# Single-residue changes in a minibinder against a Helicobacter purine nucleoside phosphorylase

The starting design was a 63-residue minibinder that laid two helices against its target, a purine nucleoside phosphorylase from an unclassified Helicobacter. None of the binders described here was made or assayed, so all structures and effects on binding are computed predictions.

Target sequence: MFKNSKDLKLFKNECVDFTVSDASLDTSSEEERESVLKLFGDRKLYSLKQVHGDKILDTKDMKKDEVYEADGIYSSDPKVVSLIRMADCSGVLLYAKDIKAYTVVHAGRVGALKGIVSKAINLLVAKGAKKEALLAYITPHIRWCNYEVGSEIYEKASEFCKVINSKFYFDLEACIRKQLEVLEANHIYYEQADTFSSENLFSYRRDKTTKRFGIFCAIRS

Starting design: MTMEEFDEKLEENRKNLYKSALKYWRAAKKAKEEHPEDAEFYDEMIKEFKKIVDYYSDAGEDN

Co-folded model of the target and the binder:
């Protein structure tokens, strides 16, 4: 395991539990992820077919037998555990302590540029949360120095690119940070690990792997 | 998995992250020496990985 919410001062006394897995198991495998799911008791697992979009679904609108194409999950249901999977893209958890609800989103380059993190904030506010009551956790992701992109990406997203020696590098974290500016700075926890250089995390850019680590989130009743 | 087993894996994970970050920081310093034409990039990479090294270097931090 990479991280547990109990190990973070910001989250340990809150009614949200989350666990971030590592490269010891593939969270795309139902069999392999069972050891993490045991930490969440008999909660029902919700996961997505992630498509690098900006769609966020409420678990109350999701059916057991259906596959949903989306990149974020909202829940306030203590009987639910939600999973977002990653290998270079970031997971972003937003917890609203005043309403005891969360969003967890898949924030890759495309989704982050579409504003999925801002959309998640706005969804929690629409549910009654105050922005001052939002806490955020940002999972390990690819760092800019390992994320070279082409000129077409630079042309679309130059604000979030670094240019060095005529090469372009996408700063995913800068894009996420921009959307989190409306939160209190001391309410945000950024993981420092770079997925590309960390052998204990999956990285698509490094290995072209289909394997994913994940963030598992639940509300404590 | 027991909570004791979970805590052991977290500390092992921190040590592995430190080791990986240190490896890349040292590799960036060596690459700068070998490729001075790219020094601007390697200076930025050194800075980035120094932050990561410092973050994970605290062997006494349990939480």
């Amino acid at each position: 395991m990479f991280k547990n919410s109990k190990d973070l001062k910001l989250f340990k006394n809150e009614c949200v539990d989350f666990t971030v897995s590592d490269a010891s198991l593939d969270t795309s495998s139902e069999e392999e992820r069972e050891s993490v799911l045991k930490l969440f008791g008999d909660r029902k697992l919700y996961s997505l077919k992630q498509v690098h979009g900006d769609k966020i679904l409420d678990t109350k609108d999701m059916k057991k037998d259906e596959v949903y194409e989306a990149d974020g999950i909202y829940s306030s249901d203590p009987k639910v555990v939600s999973l977002i999977r990653m290998a270079d893209c970031s997971g972003v958890l937003l917890y609203a302590k005043d309403i005891k609800a969360y969003t967890v989103v898949h924030a890759g380059r495309v989704g982050a540029l579409k504003g999925i993190v801002s959309k998640a904030i706005n969804l929690l506010v629409a549910k009654g949360a105050k922005k001052e009551a939002l806490l955020a956790y940002i999972t390990p992701h690819i760092r800019w120095c390992n994320y070279e992109v082409g000129s077409e990406i630079y042309e679309k997203a130059s604000e979030f690119c670094k240019v060095i020696n005529s090469k372009f590098y996408f700063d995913l974290e800068a894009c996420i940070r921009k959307q989190l500016e409306v939160l209190e700075a001391n309410h945000i926890y950024y993981e420092q690990a770079d997925t590309f250089s960390s052998e204990n995390l999956f990285s698509y850019r490094r290995d072209k792997t289909t394997k994913r680590f994940g963030i598992f989130c639940a509300i404590r009743s | 998995m027991t909570m004791e087993e979970f805590d052991e894996k977290l500390e092992e994970n921190r040590k592995n992250l430190y080791k990986s970050a240190l490896k890349y920081w040292r590799a960036a310093k060596k690459a700068k020496e070998e490729h001075p034409e790219d020094a601007e990039f390697y200076d930025e990479m050194i800075k980035e990985f120094k932050k990561i090294v410092d973050y994970y270097s605290d062997a006494g931090e349990d939480n």

On the binder's first helix, F6, L10, N13 and L17 covered the target's N-terminal residues, with N13 also hydrogen-bonding to target N200 and L17 reaching target A193. Further along, binder K23 formed a salt bridge with target E199, and binder Y24 rested on target S197.

On the second helix, binder E40, F41, E44, M45 and F49 lay across a surface formed by target W144, C145, I164, Y169 and S197. Binder E48 paired with target R143, while binder Y55 and Y56 met target Y189, Q192 and A193. Each step made one change to the working design, the best design found up to that point.

## 1. N to L at position 13

The change from N to L at position 13 was predicted to decrease the binder's affinity sharply, and it was discarded. Binder N13, on the first helix, had lain against target F2 and hydrogen-bonded to target N200. The variant could not be placed reliably on the target, so its contacts were unknown. Leucine is close to asparagine in size but has no polar side-chain atoms, which suggested that the site depended on hydrogen bonding.

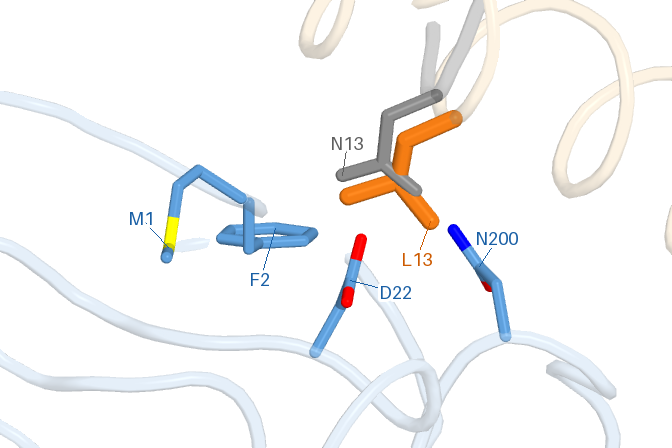
N to L at position 13, with the variant overlaid on the earlier pose near target M1, F2, D22 and N200 (old side chain gray, new side chain orange, target residues blue). Throughout, dashed lines are the polar contacts of just the one model drawn; the text counts only contacts that most of the models share.

## 2. S to D at position 20

The computed verdict on S to D at position 20 was a gain, and the variant became the working design. The serine, on the first helix, had only grazed target S197, S198 and E199. Aspartate settled against target S198 and hydrogen-bonded to the backbone of target E199. A carboxylate is a good acceptor for a backbone NH, and this bond apparently outweighed the cost of approaching the negative side chain of E199.

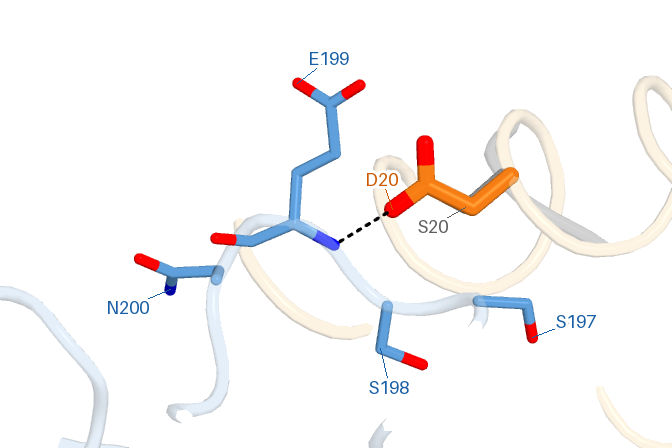
S to D at position 20, beside target S197, S198, E199 and N200.

## 3. L to Q at position 10

With L changed to Q at position 10, the binder was expected to grip the target about as tightly as the working design did, and leucine was retained. Binder L10 had rested on target F2 and K3. Glutamine kept the F2 contact and hydrogen-bonded to target D7, while its backbone bonded to that of target M1. Elsewhere, the salt bridge from binder K23 to target E199 disappeared. The new polar contacts may have roughly balanced what was lost.

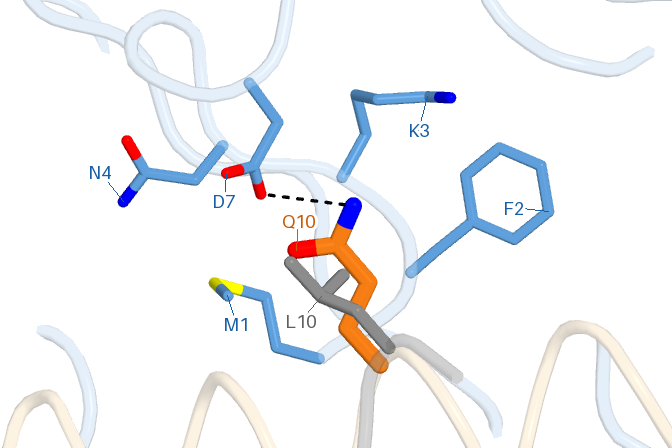
L to Q at position 10, shown with target M1, F2, K3, N4 and D7.

## 4. D to R at position 20

Changing D to R at position 20 greatly decreased the predicted affinity, so aspartate stayed. No dependable pose emerged for the variant. A positive residue might seem a natural partner for target E199, but the aspartate had been bonding to that residue's backbone. Arginine is much longer and its side chain donates hydrogen bonds rather than accepting them, so it probably could not take over that role.

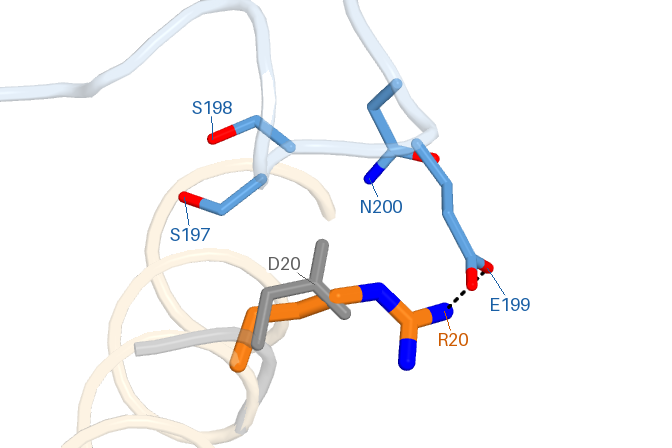
D to R at position 20, beside target S197, S198, E199 and N200.

## 5. E to D at position 40

E to D at position 40 was judged neutral for predicted binding and was not carried forward. Binder E40, early in the second helix, had leaned on target I164. Aspartate, with the same charge but one methylene fewer, only brushed target I164 and N165. The glutamate's contact therefore seemed to contribute little.

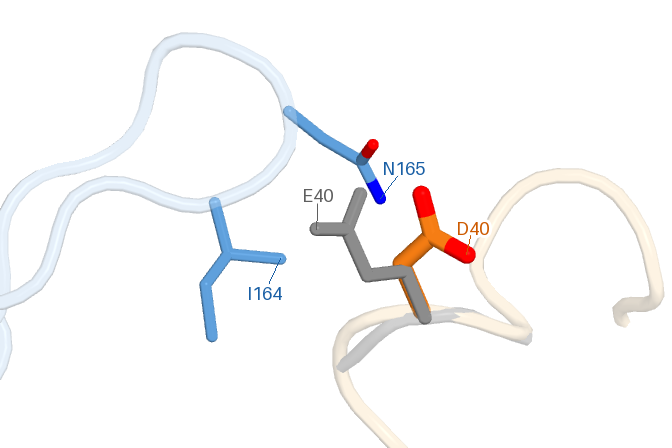
E to D at position 40, near target I164 and N165.

## 6. Y to R at position 24

Once Y was changed to R at position 24, the modelled binder held the target far more loosely, and the change was rejected. The tyrosine, on the first helix, had covered target F196 and S197, whereas arginine kept only S197. The salt bridge from binder K23 to target E199 was also lost, although that had happened without penalty in step 3. A long, charged side chain may have been a poor fit beside the ring of target F196.

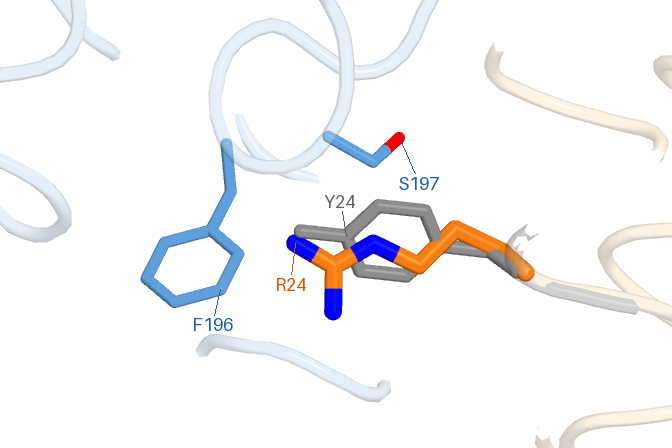
Y to R at position 24, next to target F196 and S197.

## 7. D to N at position 20

The change from D to N at position 20 caused a large drop in computed affinity, and the working design stood. Asparagine still lay against target S198 and removed the like-charge pairing with target E199, but it made no hydrogen bond to the E199 backbone. The two side chains have nearly the same shape, so the missing bond was the likeliest cause, although the contacts did not fully account for so large a loss.

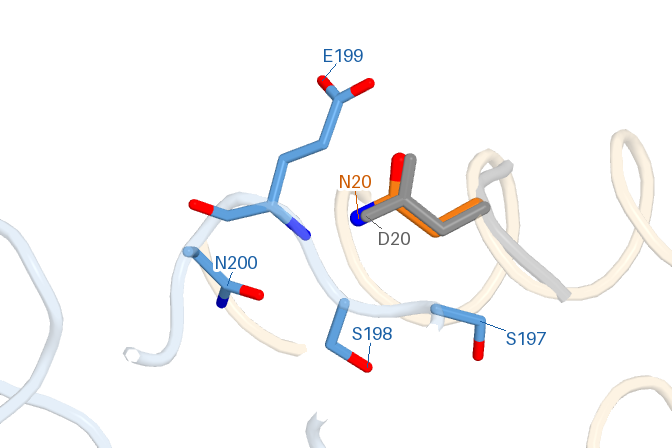
D to N at position 20, beside target S197, S198, E199 and N200.

## 8. F to L at position 49

For F to L at position 49, the predicted verdict was neutral, and phenylalanine remained. Its ring, on the second helix, had sat against target C145 and S197, while the smaller leucine scarcely reached S197. Binder E48 traded its salt bridge with target R143 for contact with target W144, and binder N13 gained contact with target F2. These adjustments may have offset the smaller side chain.

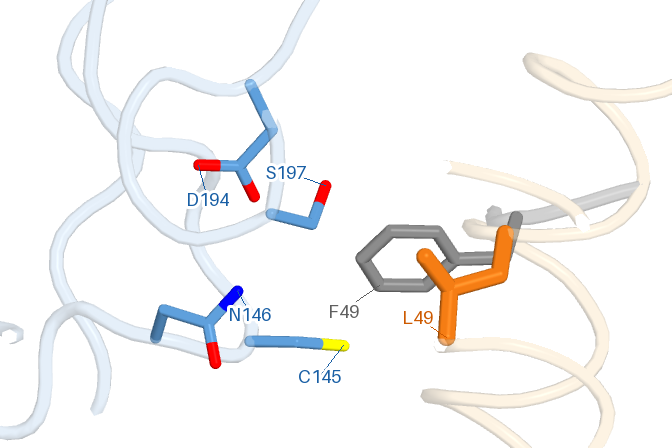
F to L at position 49, shown with target C145, N146, D194 and S197.

## 9. Y to L at position 24

With Y changed to L at position 24, the binder was expected to grip far more loosely than the working design, which kept its tyrosine. The contacts with target F196 and S197 could not be compared, because the variant's placement was too uncertain. Hydrophobic character alone was evidently insufficient here, and leucine's shape may have suited the site poorly.

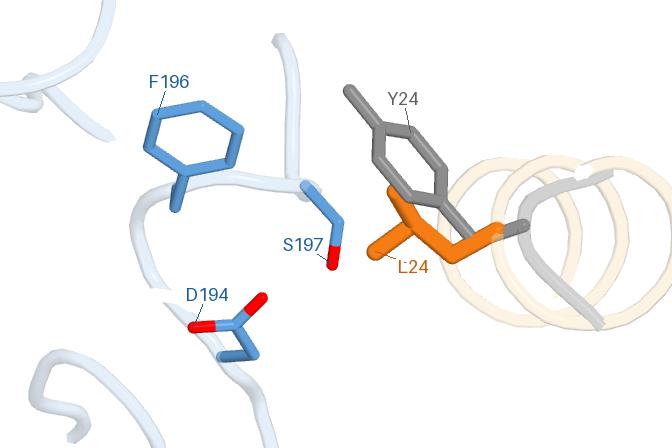
Y to L at position 24, with the variant overlaid on the earlier pose near target D194, F196 and S197.

## 10. E to D at position 37

Changing E to D at position 37 left the predicted affinity essentially unaltered, and the change was not adopted. This residue lay in the loop between the binder's helices, where either acid made only glancing contact with target N165. The salt bridge from binder K23 to target E199 again disappeared at no evident cost, suggesting that it was dispensable.

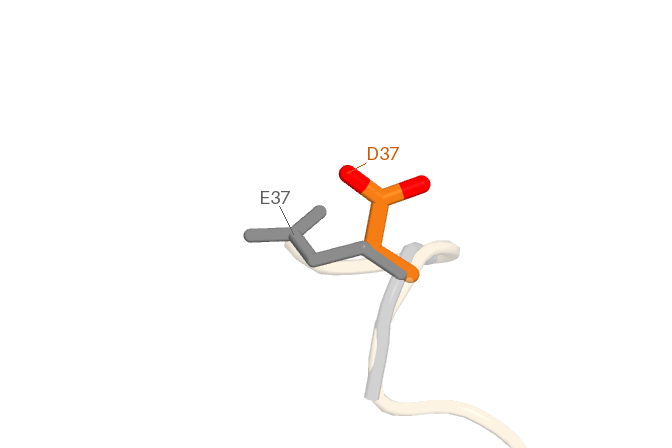
E to D at position 37, with no target residue near enough to be drawn.

## 11. Y to L at position 55

Y to L at position 55 registered as a large loss in predicted binding and was discarded. Binder Y55, late in the second helix, had hydrogen-bonded to target Y189 and rested on target Q192. Leucine, lacking the hydroxyl, kept only the Q192 contact.

Hydrogen bonds from binder Y56 to the backbone of target A193 and from binder N13 to that of target M1 were lost too. New contact between binder N13 and target F2, and relief of a like-charge pairing between binder D7 and target D7, did not compensate. The tyrosine probably helped anchor this end of the helix.

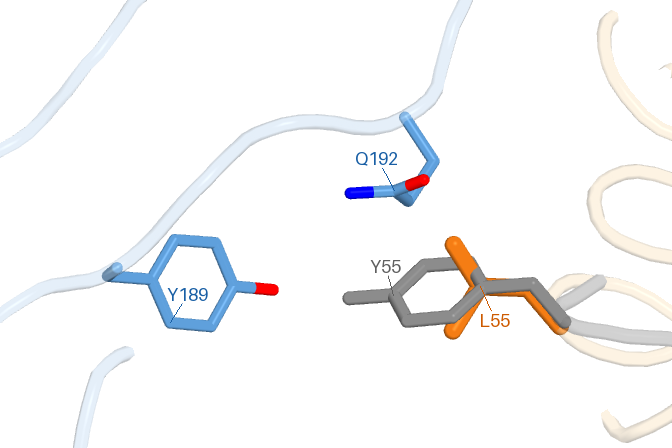
Y to L at position 55, next to target Y189 and Q192.

## 12. L to F at position 17

Once L was changed to F at position 17, the binder was predicted to grip more tightly, and this variant, which also carried D20, became the working design. The leucine, on the first helix, had been in contact with target F2 alone. Phenylalanine kept that contact and extended to target A193, S198, N200 and L201. The larger ring appeared to fill the space between the target's N-terminal strand and these loop residues.

Elsewhere, binder N13 gained contact with target F2, binder F41 reached target W144, and binder Y56 hydrogen-bonded to the backbone of target Q192. Both helices thus seemed to seat more closely.

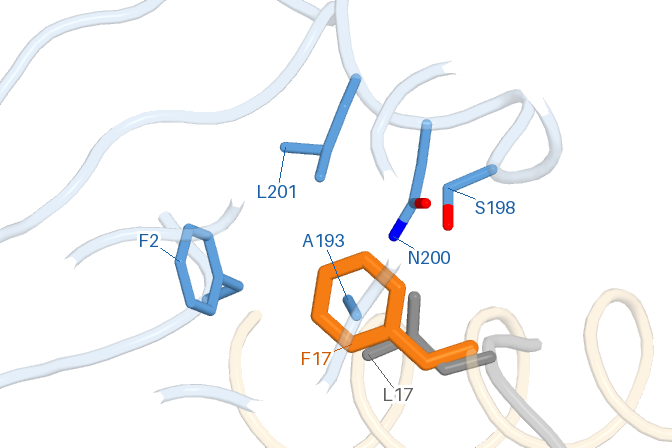
L to F at position 17, among target F2, A193, S198, N200 and L201.

## 13. Y to T at position 24

The change from Y to T at position 24 made little difference to the computed affinity and was not kept. In the current working design, the tyrosine rested on target S197 but no longer on F196, and threonine only skimmed S197. Binder I52 gained contact with target R143, while binder E48 and F49 lost contact with target C145 and S197, respectively.

An aromatic ring was therefore not essential in this design. Small, polar threonine may have fitted where arginine and leucine had not, or binder F17 may have made the position less important. The steps did not separate these possibilities.

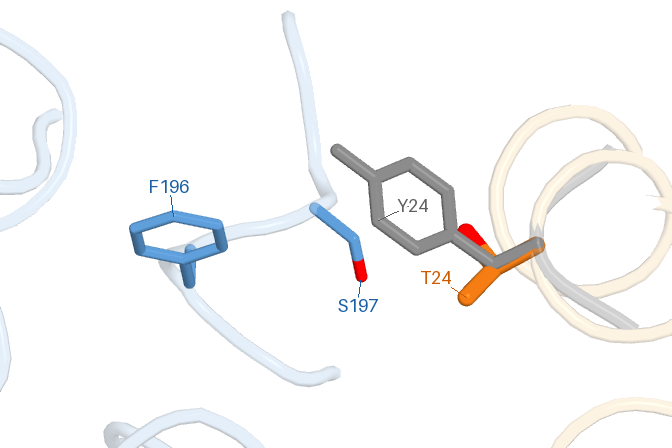
Y to T at position 24, next to target F196 and S197.

## 14. I to E at position 52

The modelled verdict on I to E at position 52 was a loss, and isoleucine stayed. On the second helix, it had lain against target Q192. Glutamate touched both Q192 and A193 but gained no hydrogen bond or salt bridge. Binder Y56 lost its bond to the backbone of target Q192, binder F49 lost contact with target D194, and binder E48 shifted from target C145 to W144. An unpaired charge in place of a hydrophobic side chain may have unsettled these neighbors.

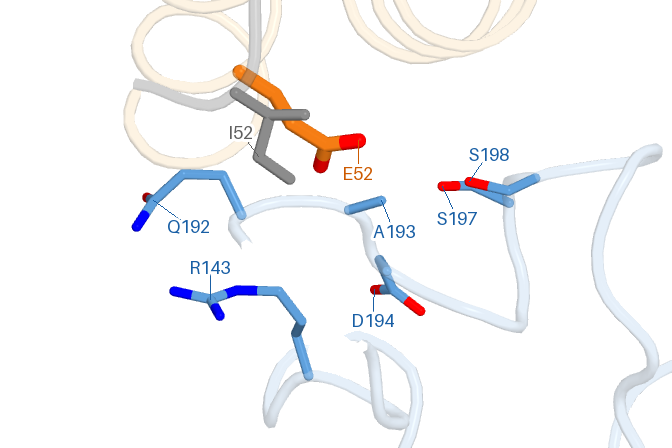
I to E at position 52, shown with target R143, Q192, A193, D194, S197 and S198.

## 15. D to M at position 62

With D changed to M at position 62, the expected grip matched that of the working design, which was left as it was. The aspartate, in the binder's C-terminal tail, had made marginal contact with target D7 and K9. Methionine found no lasting partner, so this position seemed to lie outside the useful interface.

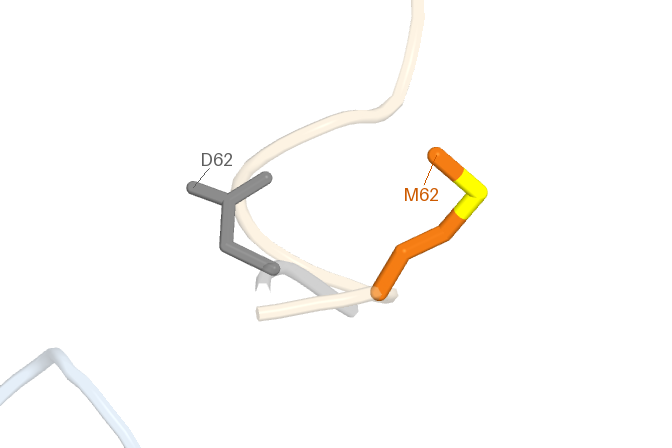
D to M at position 62, with the old binder overlaid on the new pose and no target residue near enough to be drawn.

## 16. Y to L at position 55

Changing Y to L at position 55, now in the presence of binder F17, decreased the predicted affinity and was rejected. The tyrosine had both lain against target Y189 and hydrogen-bonded to it, whereas leucine retained only the contact with target Q192. A new bond from the backbone of binder N13 to target N200 did not make up the difference. The penalty was smaller than in step 11, but both results pointed to the value of reaching target Y189.

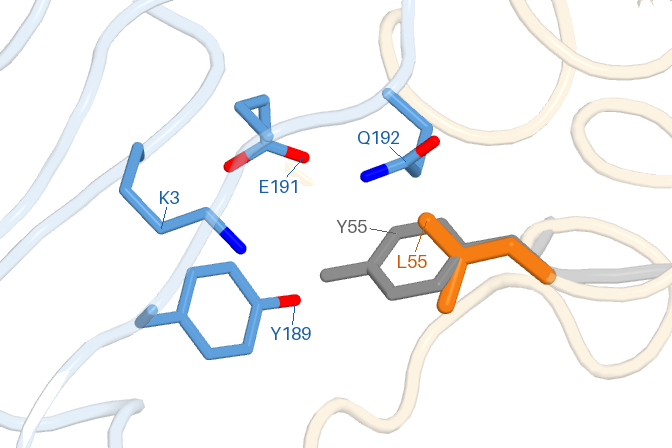
Y to L at position 55, shown with target K3, Y189, E191 and Q192.

## 17. F to L at position 6

F to L at position 6 came out neutral in the prediction and was not carried forward. Near the start of the first helix, both side chains rested on target M1 and N4. An aliphatic residue apparently covered this patch about as well as an aromatic one.

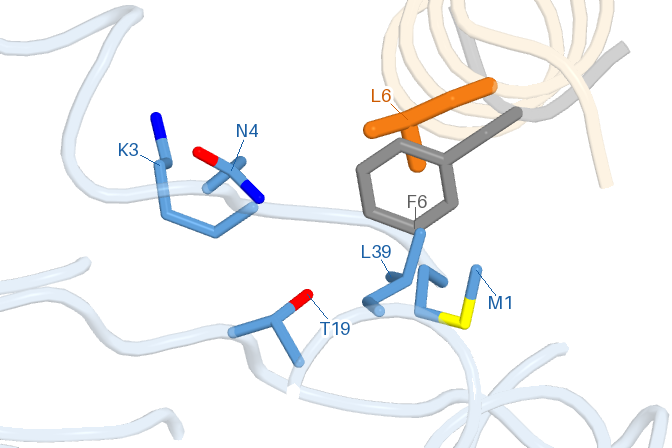
F to L at position 6, near target M1, K3, N4, T19 and L39.

## 18. D to Q at position 20

Once D was changed to Q at position 20, the binder was expected to hold the target about as tightly as before, and aspartate was retained. Glutamine preserved the contact with target S198 and the hydrogen bond to the backbone of target E199. It also lay against E199 and hydrogen-bonded to target N200.

A negative charge was thus not required in this design. Glutamine's extra methylene may have let its amide reach the backbone where asparagine's had not, although asparagine was tried before binder F17 was introduced. Across the variants at this position, the backbone bond was the feature that best tracked the outcomes.

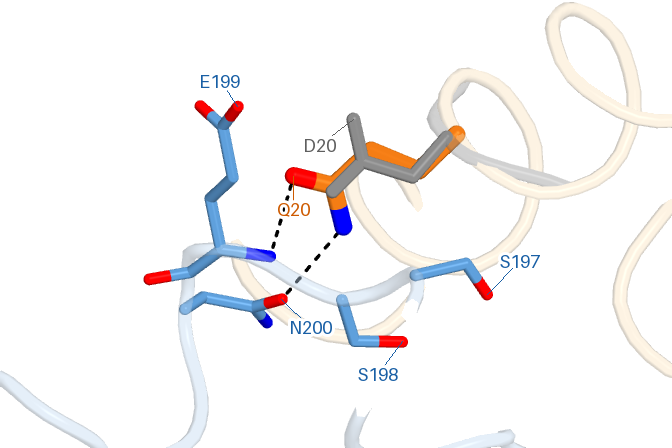
D to Q at position 20, beside target S197, S198, E199 and N200.

## The final design and what the target favored

The best design overall carried S to D at position 20 and L to F at position 17. It was predicted to bind far better than the starting design, and its interface was modelled with confidence.

Final design: MTMEEFDEKLEENRKNFYKDALKYWRAAKKAKEEHPEDAEFYDEMIKEFKKIVDYYSDAGEDN

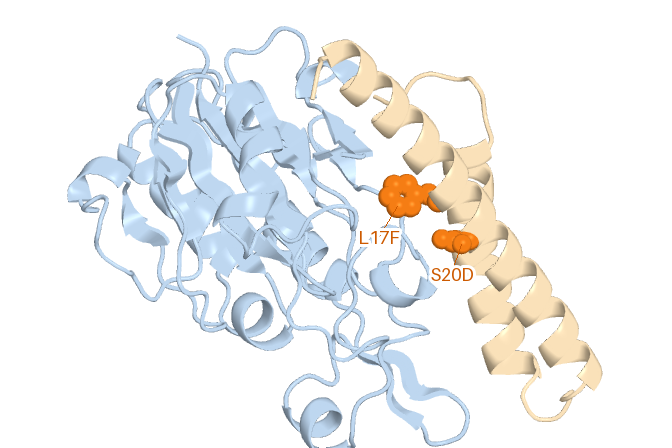
The whole final complex, with the target in pale blue, the binder in pale orange and the side chains that differ from the start as orange spheres.

On the binder's first helix, the predictions favored a large aromatic residue at position 17, spanning target F2, A193, S198, N200 and L201. At position 20 they favored a side chain that hydrogen-bonded to the backbone of target E199, as aspartate and glutamine did. Asparagine was preferred at position 13, where it finally bonded to target D22, N200 and the backbone of M1. Position 24 accepted tyrosine or, with binder F17 present, threonine.

On the second helix, the predictions favored tyrosine at position 55 to engage target Y189, and hydrophobic isoleucine at position 52 against target Q192. Binder F41, E44, M45 and E48 covered the surface around target R143, W144, C145 and I164, and binder Y56 bonded to target E191, Q192 and A193, but these positions were never varied. Binder positions 6, 10, 37, 40, 49 and 62 each tolerated the one substitution tried.

The predictions argued against leucine in place of the hydrogen-bonding residues at binder positions 13 and 55, arginine or asparagine at position 20, arginine or leucine at position 24, and glutamate at position 52. Overall, they favored filling the space beside target F2 and satisfying specific hydrogen bonds over simply matching the target's surface charges.